# Shaping an antibody Fv against HPr

Target, the bacterial phosphocarrier protein HPr: MAERTVTIASTHGLHARPASIFTQAAAKAGVPVQLSKGDKSVNAASILGVISLGIDHNDDVVLSVEGDDADAVLDELAALLTTDHDAA

Starting heavy and light variable domains: VH: EVQLVESGGGLVQPGGSLRLSCAASGFTFSDYLMNWVRQAPGKGLEWVGFILSHDGRATTEYSTSVKGRFTISRDNSKNTLYLQMNSLRAEDTAVYYCARADNDFSKVFWGQGTLVTVSS VL: DIQMTQSPSSLSASVGDRVTITCRASSSVSELHWYQQKPGKAPKLLIYDNTKLASGVPSRFSGSGSGTDYTLTISSLQPEDFATYYCQQVYHLPLTFGQGTKLEIK

Predicted starting complex, target first:
Amino acid sequence: MAERTVTIASTHGLHARPASIFTQAAAKAGVPVQLSKGDKSVNAASILGVISLGIDHNDDVVLSVEGDDADAVLDELAALLTTDHDAA
Amino acid sequence: EVQLVESGGGLVQPGGSLRLSCAASGFTFSDYLMNWVRQAPGKGLEWVGFILSHDGRATTEYSTSVKGRFTISRDNSKNTLYLQMNSLRAEDTAVYYCARADNDFSKVFWGQGTLVTVSS
Amino acid sequence: DIQMTQSPSSLSASVGDRVTITCRASSSVSELHWYQQKPGKAPKLLIYDNTKLASGVPSRFSGSGSGTDYTLTISSLQPEDFATYYCQQVYHLPLTFGQGTKLEIK
């Protein structure tokens, strides 16, 4: 299992649009992915779960990935979370 | 014991407005995302929308059938969830349920529902 | 919107029968729940996250499937299983339910 702490770049946090982008990528990873904020953890492929964490701009979250290709999955998902999807 | 009790249902004319309430007890209301789900008489379930637990910013999402007409809000100091329904149509006639899903979805708690009838 | 289509719309079966209900999504989803609803009652969660049994639900209920095709199975039907069953996808907004499958016990 590999983990990575990521700071959220989207100006309005991980709301419906950036959450949808992220959860779709997490689902396509083909391995279990968890997203955590503090002591709460959810299935990263669940949009209702991800939104329920209440993630704001500049919050730190933890990605957790199982499997041999975990670093490649972490790289892709972290890139999505560190992109400001709210920039006009 | 988790309890959810809806109120405010009734008969209203098309084009009218109505506000539903859902009184919550037995849990820390402010910790949970809350949902509205409706069911037209003799028909299936339809998700109406949800509101994220308040932490300084309210995030809401709606089904396409109600977006722009319905507004979900909450008052965490009163442990109450609200549904403001405007520009009501006959197809909005339904029993309206509030629901709390746990973050891992292993449990979902429902109220008893409140009936809204939109008819001339 | 992702449309969820259940089959069959209704069925009758005898106590002890194995019953299967299917749910098909109009595009791929990765998270699906199953609910049971008895007349005059609020729905009850049976299966969450495709295959996981909700608390207090008998082991005769199981969920399977992935992508666009999902199945709820009752391995040995009991009299208390008379109900309408719904699937719900919770992967894309807006969240959507199937139209329901009414199960009658002979």

The site takes in HPr's helical stretch from Ile47 to Leu53, the adjoining residues from Lys40 to Ser46 and Gly54 to Asp56, and a neighbouring surface that includes His12, His15, Ala16 and Gln24. Antibody residues are labelled heavy or light and numbered sequentially along each chain; all others belong to HPr. Every structure and binding outcome here is computed, with nothing measured in a laboratory.

## CDR-H2 and the light-chain loops

Would threonine in place of heavy Asp31, tyrosine in place of heavy Leu52 and isoleucine in place of light Leu93 hurt the antibody's grip? The old residues respectively graze Lys40, rest on Ile51, and touch Ala16 and Ile47.

Prediction: No, binding holds steady, and the starting design stays. The tyrosine keeps Ile51 and hydrogen-bonds to the Ala16 backbone, but the isoleucine retains only Ile47 and the threonine has no lasting contact. Gains and losses may cancel.

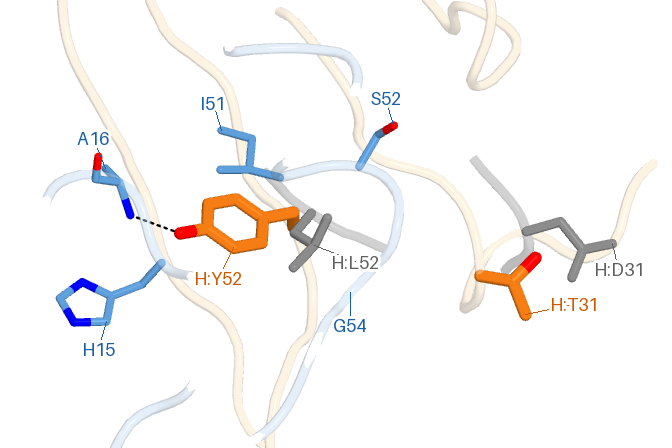
Heavy Leu52 to tyrosine and Asp31 to threonine near Ala16 and Ile51, with old side chains gray, new ones orange and target residues blue. Here and below, any dashes link polar atoms that lie close in one sampled model; only those that persist from model to model count as bonds in the text.

With lysine in place of both heavy Leu52 and heavy Arg57, and aspartate in place of light Tyr91, how does binding compare? Leu52 touches Ile51, Arg57 hydrogen-bonds to the His12 backbone, and Tyr91 lies against Gln24 and Ala27.

Prediction: It is comparable, so nothing is kept. Heavy Lys52 adds a hydrogen bond to the Ser52 backbone, heavy Lys57 only brushes His12, and light Asp91 pairs backbone to backbone with Ile47. The variant seems to trade one set of contacts for an equivalent set.

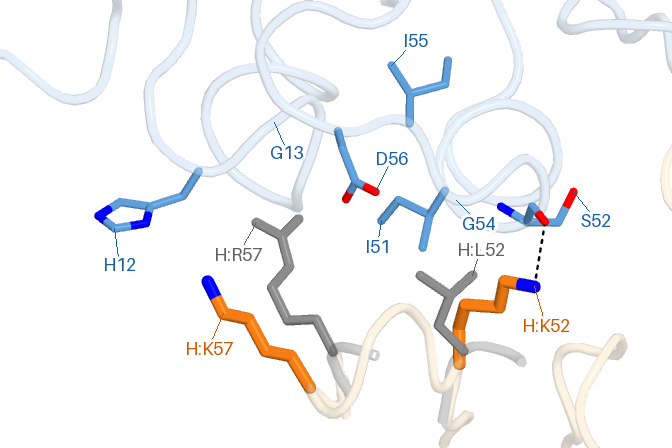
Lysines replacing heavy Leu52 and Arg57, with His12, Ile51, Ser52 and Asp56.

Is a variant with valine in place of light Glu31 and histidine in place of light Tyr91 a better or worse binder? Glu31 touches and hydrogen-bonds to Ser46, while Tyr91 covers Gln24 and Ala27.

Prediction: Better, and both substitutions carry forward. The valine nestles against Ala45 and Ser46, and the histidine hydrogen-bonds to the Ala45 backbone. Light Val90 gains a backbone hydrogen bond with Ile47, light Asp49 meets Asn43, and heavy Asn103 meets Lys40. More compact side chains may let the light chain settle closer, though neither substitution can be credited alone.

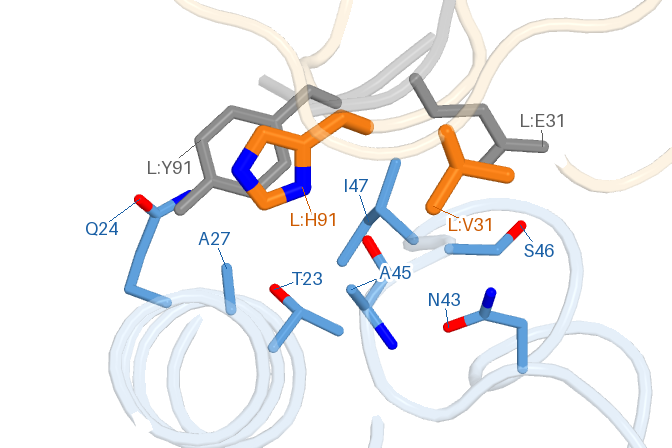
Light Tyr91 to histidine and Glu31 to valine, with Gln24, Ala27, Ala45, Ser46 and Ile47.

## The His12 and Ser46 flanks

Would glycine in place of heavy Arg57 weaken binding? In the best design so far, this arginine lies against His12, hydrogen-bonds to its backbone and forms a salt bridge with Asp56.

Prediction: No, binding is about level, and the arginine stays. Glycine makes no lasting contact, while heavy Glu61 regains a contact with Ala16. The arginine's bonds may be worth little because water competes well for polar groups at an interface's edge.

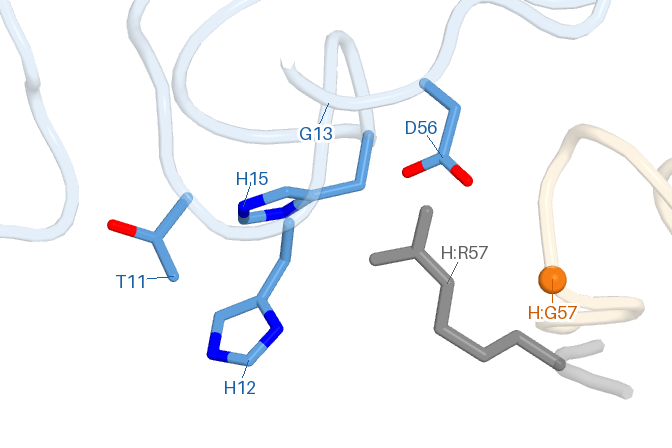
Heavy Arg57 to glycine, with His12, His15 and Asp56.

How does the antibody fare with tyrosine in place of light Val31, which sits against Ala45 and Ser46?

Prediction: It binds far worse, and the valine stays. The variant has no reliably modelled position on HPr, so its contacts cannot be read. A large, rigid ring plausibly does not fit here.

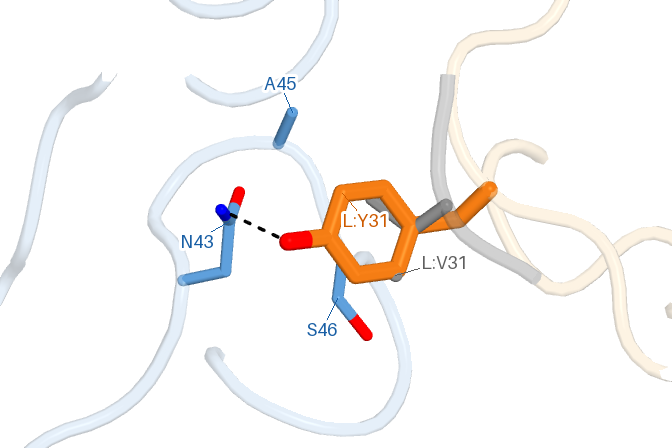
Light Val31 to tyrosine, with Asn43, Ala45 and Ser46.

## The heavy chain over Leu48 and Ile51

Does methionine in place of heavy Phe105 make a stronger or weaker binder? The phenylalanine touches Val42, Leu48, Gly49 and Ser52.

Prediction: Stronger, and this becomes the best design so far. Methionine keeps only Leu48, so the contacts do not explain the gain. A flexible chain may sit against the helix more comfortably than a ring.

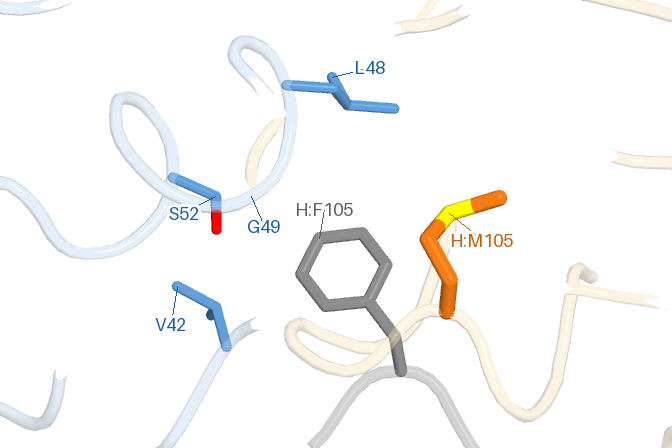
Heavy Phe105 to methionine, with Val42, Leu48, Gly49 and Ser52.

Would tyrosine in place of heavy Phe50, which rests on Leu48 and Ile51, loosen the grip?

Prediction: Yes, binding weakens, and phenylalanine is retained. Tyrosine holds Ile51 but loses Leu48. Its hydroxyl probably suits this greasy patch poorly, since burying a polar group without a partner is costly.

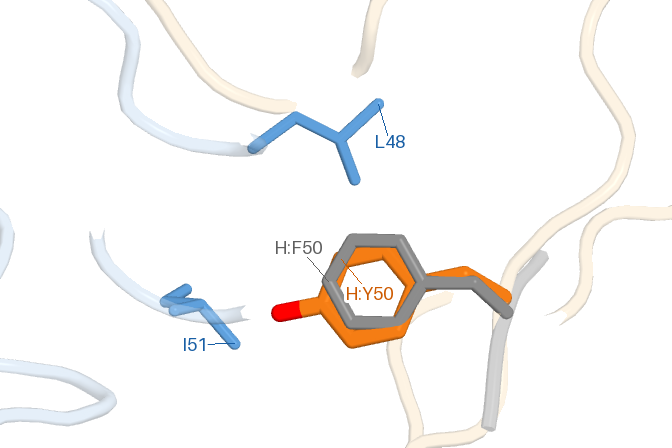
Heavy Phe50 to tyrosine, with Leu48 and Ile51.

With glutamate in place of heavy Leu52, now touching HPr's Ser52, how does binding compare with the best design so far?

Prediction: It improves, and glutamate carries forward. The new side chain lies against His15 and Ile51, although heavy Arg57 loses its salt bridge. Glutamate may offer its carbon stem to the isoleucine and its polar tip to the histidine's surroundings. The earlier tyrosine and lysine came with other substitutions, so they reveal little about a charge preference.

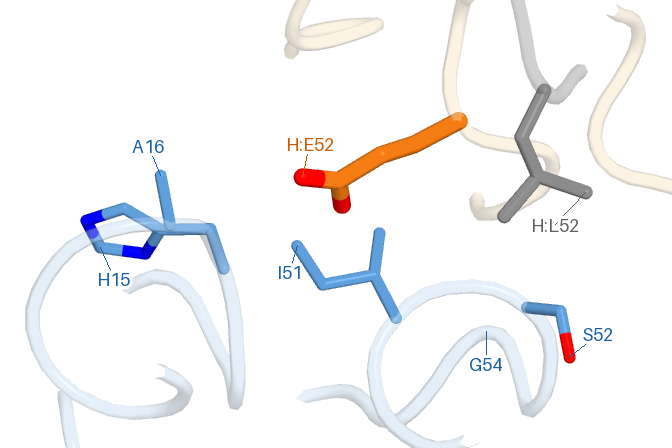
Heavy Leu52 to glutamate, with His15, Ala16, Ile51 and Ser52.

## The polar rim at Lys40 and Asp56

Is binding better or worse with lysine in place of heavy Asn103, which hydrogen-bonds to Asp39 and touches Lys40?

Prediction: Neither, and the variant is set aside. Lysine stays against Lys40 but gives up the hydrogen bond, which suggests that the bond contributes little.

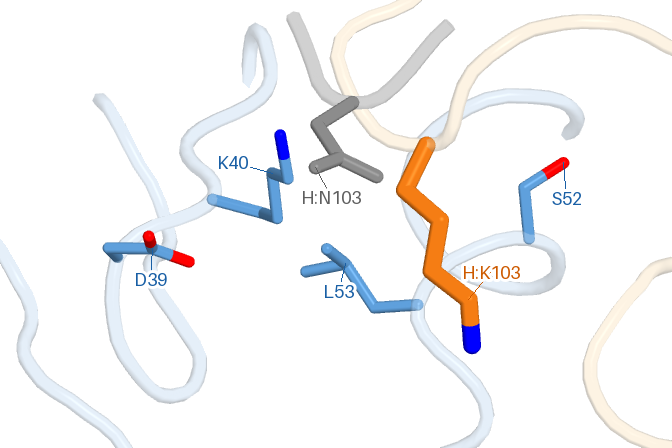
Heavy Asn103 to lysine, with Asp39 and Lys40.

Would leucine in place of heavy His54, a hydrogen-bond partner of Asp56, cost any binding?

Prediction: No, it stays about the same, and histidine remains. Leucine leans on Gly54 and Asp56, perhaps making up through surface contact for the lost bond.

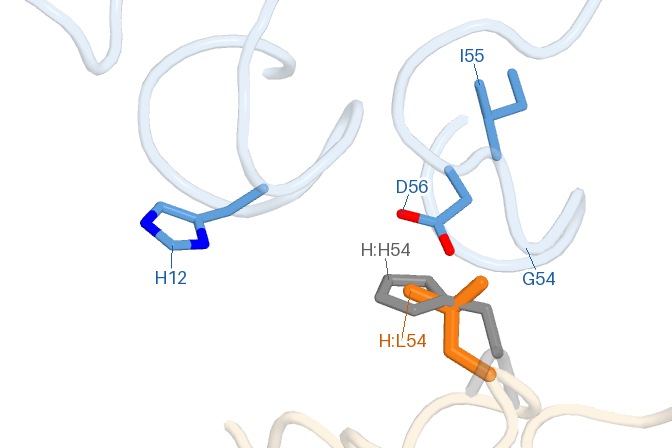
Heavy His54 to leucine, with Gly54 and Asp56.

## The light chain beside Asn43

How does binding compare with leucine in place of light Val31, the neighbour of Ala45 and Ser46?

Prediction: It is far worse, so valine stays. Leucine keeps both contacts and reaches Asn43, while light Asp49 loses its contact with that residue. Along with the tyrosine result, this suggests little room for bulk far from the backbone. The original glutamate, slimmer and more flexible, may have been easier to accommodate.

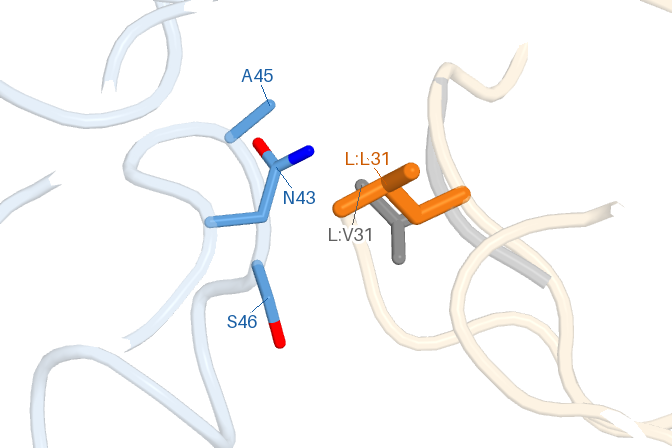
Light Val31 to leucine, with Asn43, Ala45 and Ser46.

Does alanine in place of light Asp49, which rests against Asn43, help or hinder?

Prediction: Binding drops sharply, and aspartate is retained. Alanine hardly reaches Asn43. The polar contact may matter, as the leucine variant also hints, though it hardly explains so large a loss by itself.

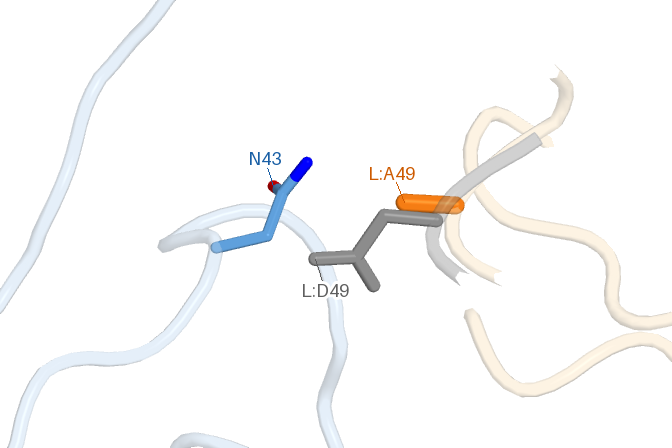
Light Asp49 to alanine, with Asn43.

## Around Leu48 and Ser52

Would isoleucine in place of heavy Leu33, alanine in place of heavy Ser53 and proline in place of light Val31 hurt the grip? Leu33 spans Leu48, Ile51 and Ser52; Ser53 grazes Gly54; and Val31 touches Ala45 and Ser46.

Prediction: Yes, severely, and none is kept. Isoleucine and proline preserve their predecessors' contacts, alanine has no steady partner, and light Val90 loses Leu48. Proline may distort its loop, or isoleucine's branching may alter the fit, but the effects cannot be separated.

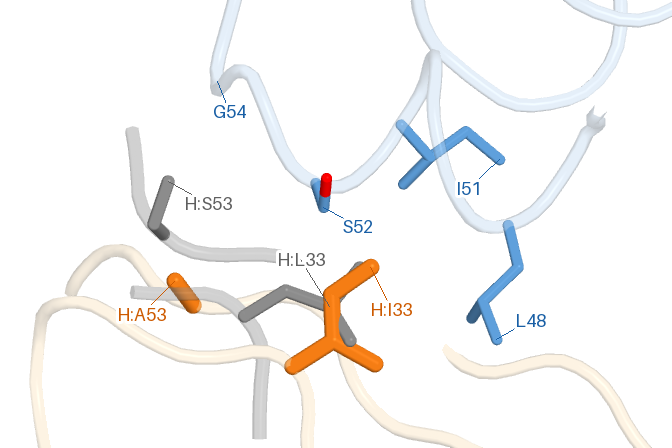
Heavy Leu33 to isoleucine and Ser53 to alanine, with Leu48, Ile51, Ser52 and Gly54.

How does the antibody compare with phenylalanine in place of heavy Leu33 and alanine in place of heavy Thr59? The leucine covers Leu48, Ile51 and Ser52, while the threonine just brushes His15.

Prediction: It binds far worse, and both originals stay. Phenylalanine meets the same residues, alanine makes no steady contact, and CDR-H2 even gains hydrogen bonds. The contacts leave the loss unexplained. Position 33 may need leucine's shape, though neither replacement is tested alone.

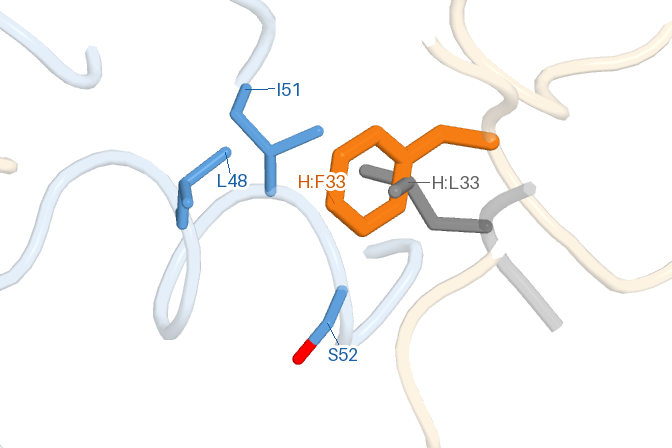
Heavy Leu33 to phenylalanine, with Leu48, Ile51 and Ser52.

Is binding stronger or weaker with phenylalanine in place of light Val90, which touches Leu48 and shares a backbone hydrogen bond with Ile47?

Prediction: Much weaker, so valine stays. Both contacts survive, but the antibody shifts on HPr and light Asp49 leaves Asn43. The ring probably needs more room than this spot offers.

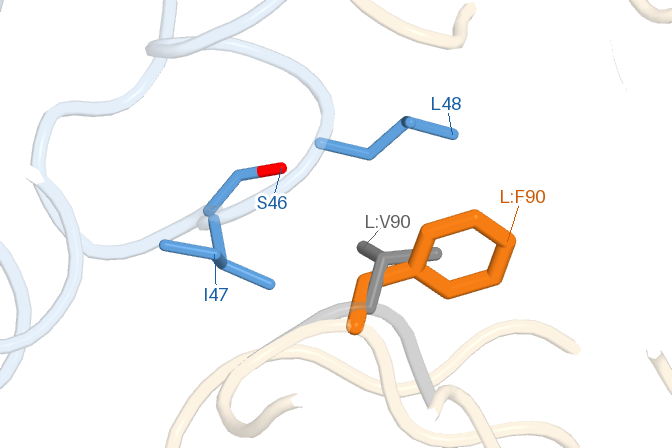
Light Val90 to phenylalanine, with Ser46, Ile47 and Leu48.

Would serine in place of heavy Asp55, lysine in place of heavy Asn103 and glutamine in place of heavy Met105 weaken binding? Asp55 has no steady partner, Asn103 engages Asp39 and Lys40, and Met105 touches Leu48.

Prediction: No, binding improves, and all three are kept. Glutamine lies against Gly49 and hydrogen-bonds to Ser52, lysine touches Lys40, and serine stays out of contact. Since the lysine alone is neutral, the gain may come from glutamine's bond, from removing a negative charge that started out near HPr's Asp56, or from the combination.

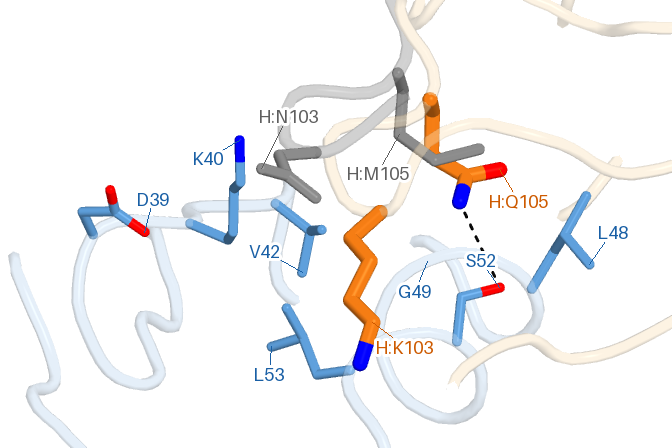
Heavy Asn103 to lysine and Met105 to glutamine, with Asp39, Lys40, Leu48, Gly49 and Ser52.

## What HPr asks of a binder

That last variant is the best overall, with a confidently modelled interface and far better predicted binding than the start. It carries heavy Glu52, Ser55, Lys103 and Gln105, plus light Val31 and His91.

Final sequences: VH: EVQLVESGGGLVQPGGSLRLSCAASGFTFSDYLMNWVRQAPGKGLEWVGFIESHSGRATTEYSTSVKGRFTISRDNSKNTLYLQMNSLRAEDTAVYYCARADKDQSKVFWGQGTLVTVSS VL: DIQMTQSPSSLSASVGDRVTITCRASSSVSVLHWYQQKPGKAPKLLIYDNTKLASGVPSRFSGSGSGTDYTLTISSLQPEDFATYYCQQVHHLPLTFGQGTKLEIK

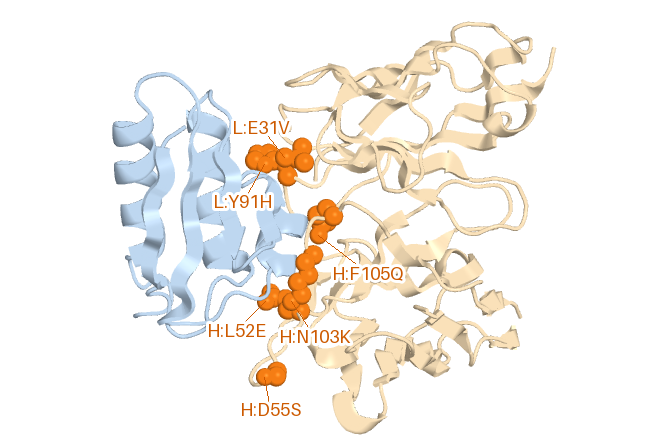
The final complex, with HPr pale blue, the antibody pale orange and side chains that differ from the start as orange spheres.

The predictions favor a closely fitted hydrophobic cover for Leu48 and Ile51, built around heavy Leu33 and Phe50 and light Val90. Beside it, they favor compact light Val31 against Ala45 and Ser46, light His91 bonding to the Ala45 backbone, and light Asp49 against Asn43.

On the heavy chain, they favor glutamate at 52 by His15 and Ile51, and a flexible side chain at 105, where methionine outperforms phenylalanine and glutamine can bond to Ser52. Heavy positions 54, 57 and 103 appear tolerant despite their polar contacts.

The predictions argue against tyrosine or leucine at light 31, a ring at light 90, a hydroxyl on heavy Phe50 and trimming light Asp49 to alanine. On this surface, they reward a good fit more consistently than added contacts.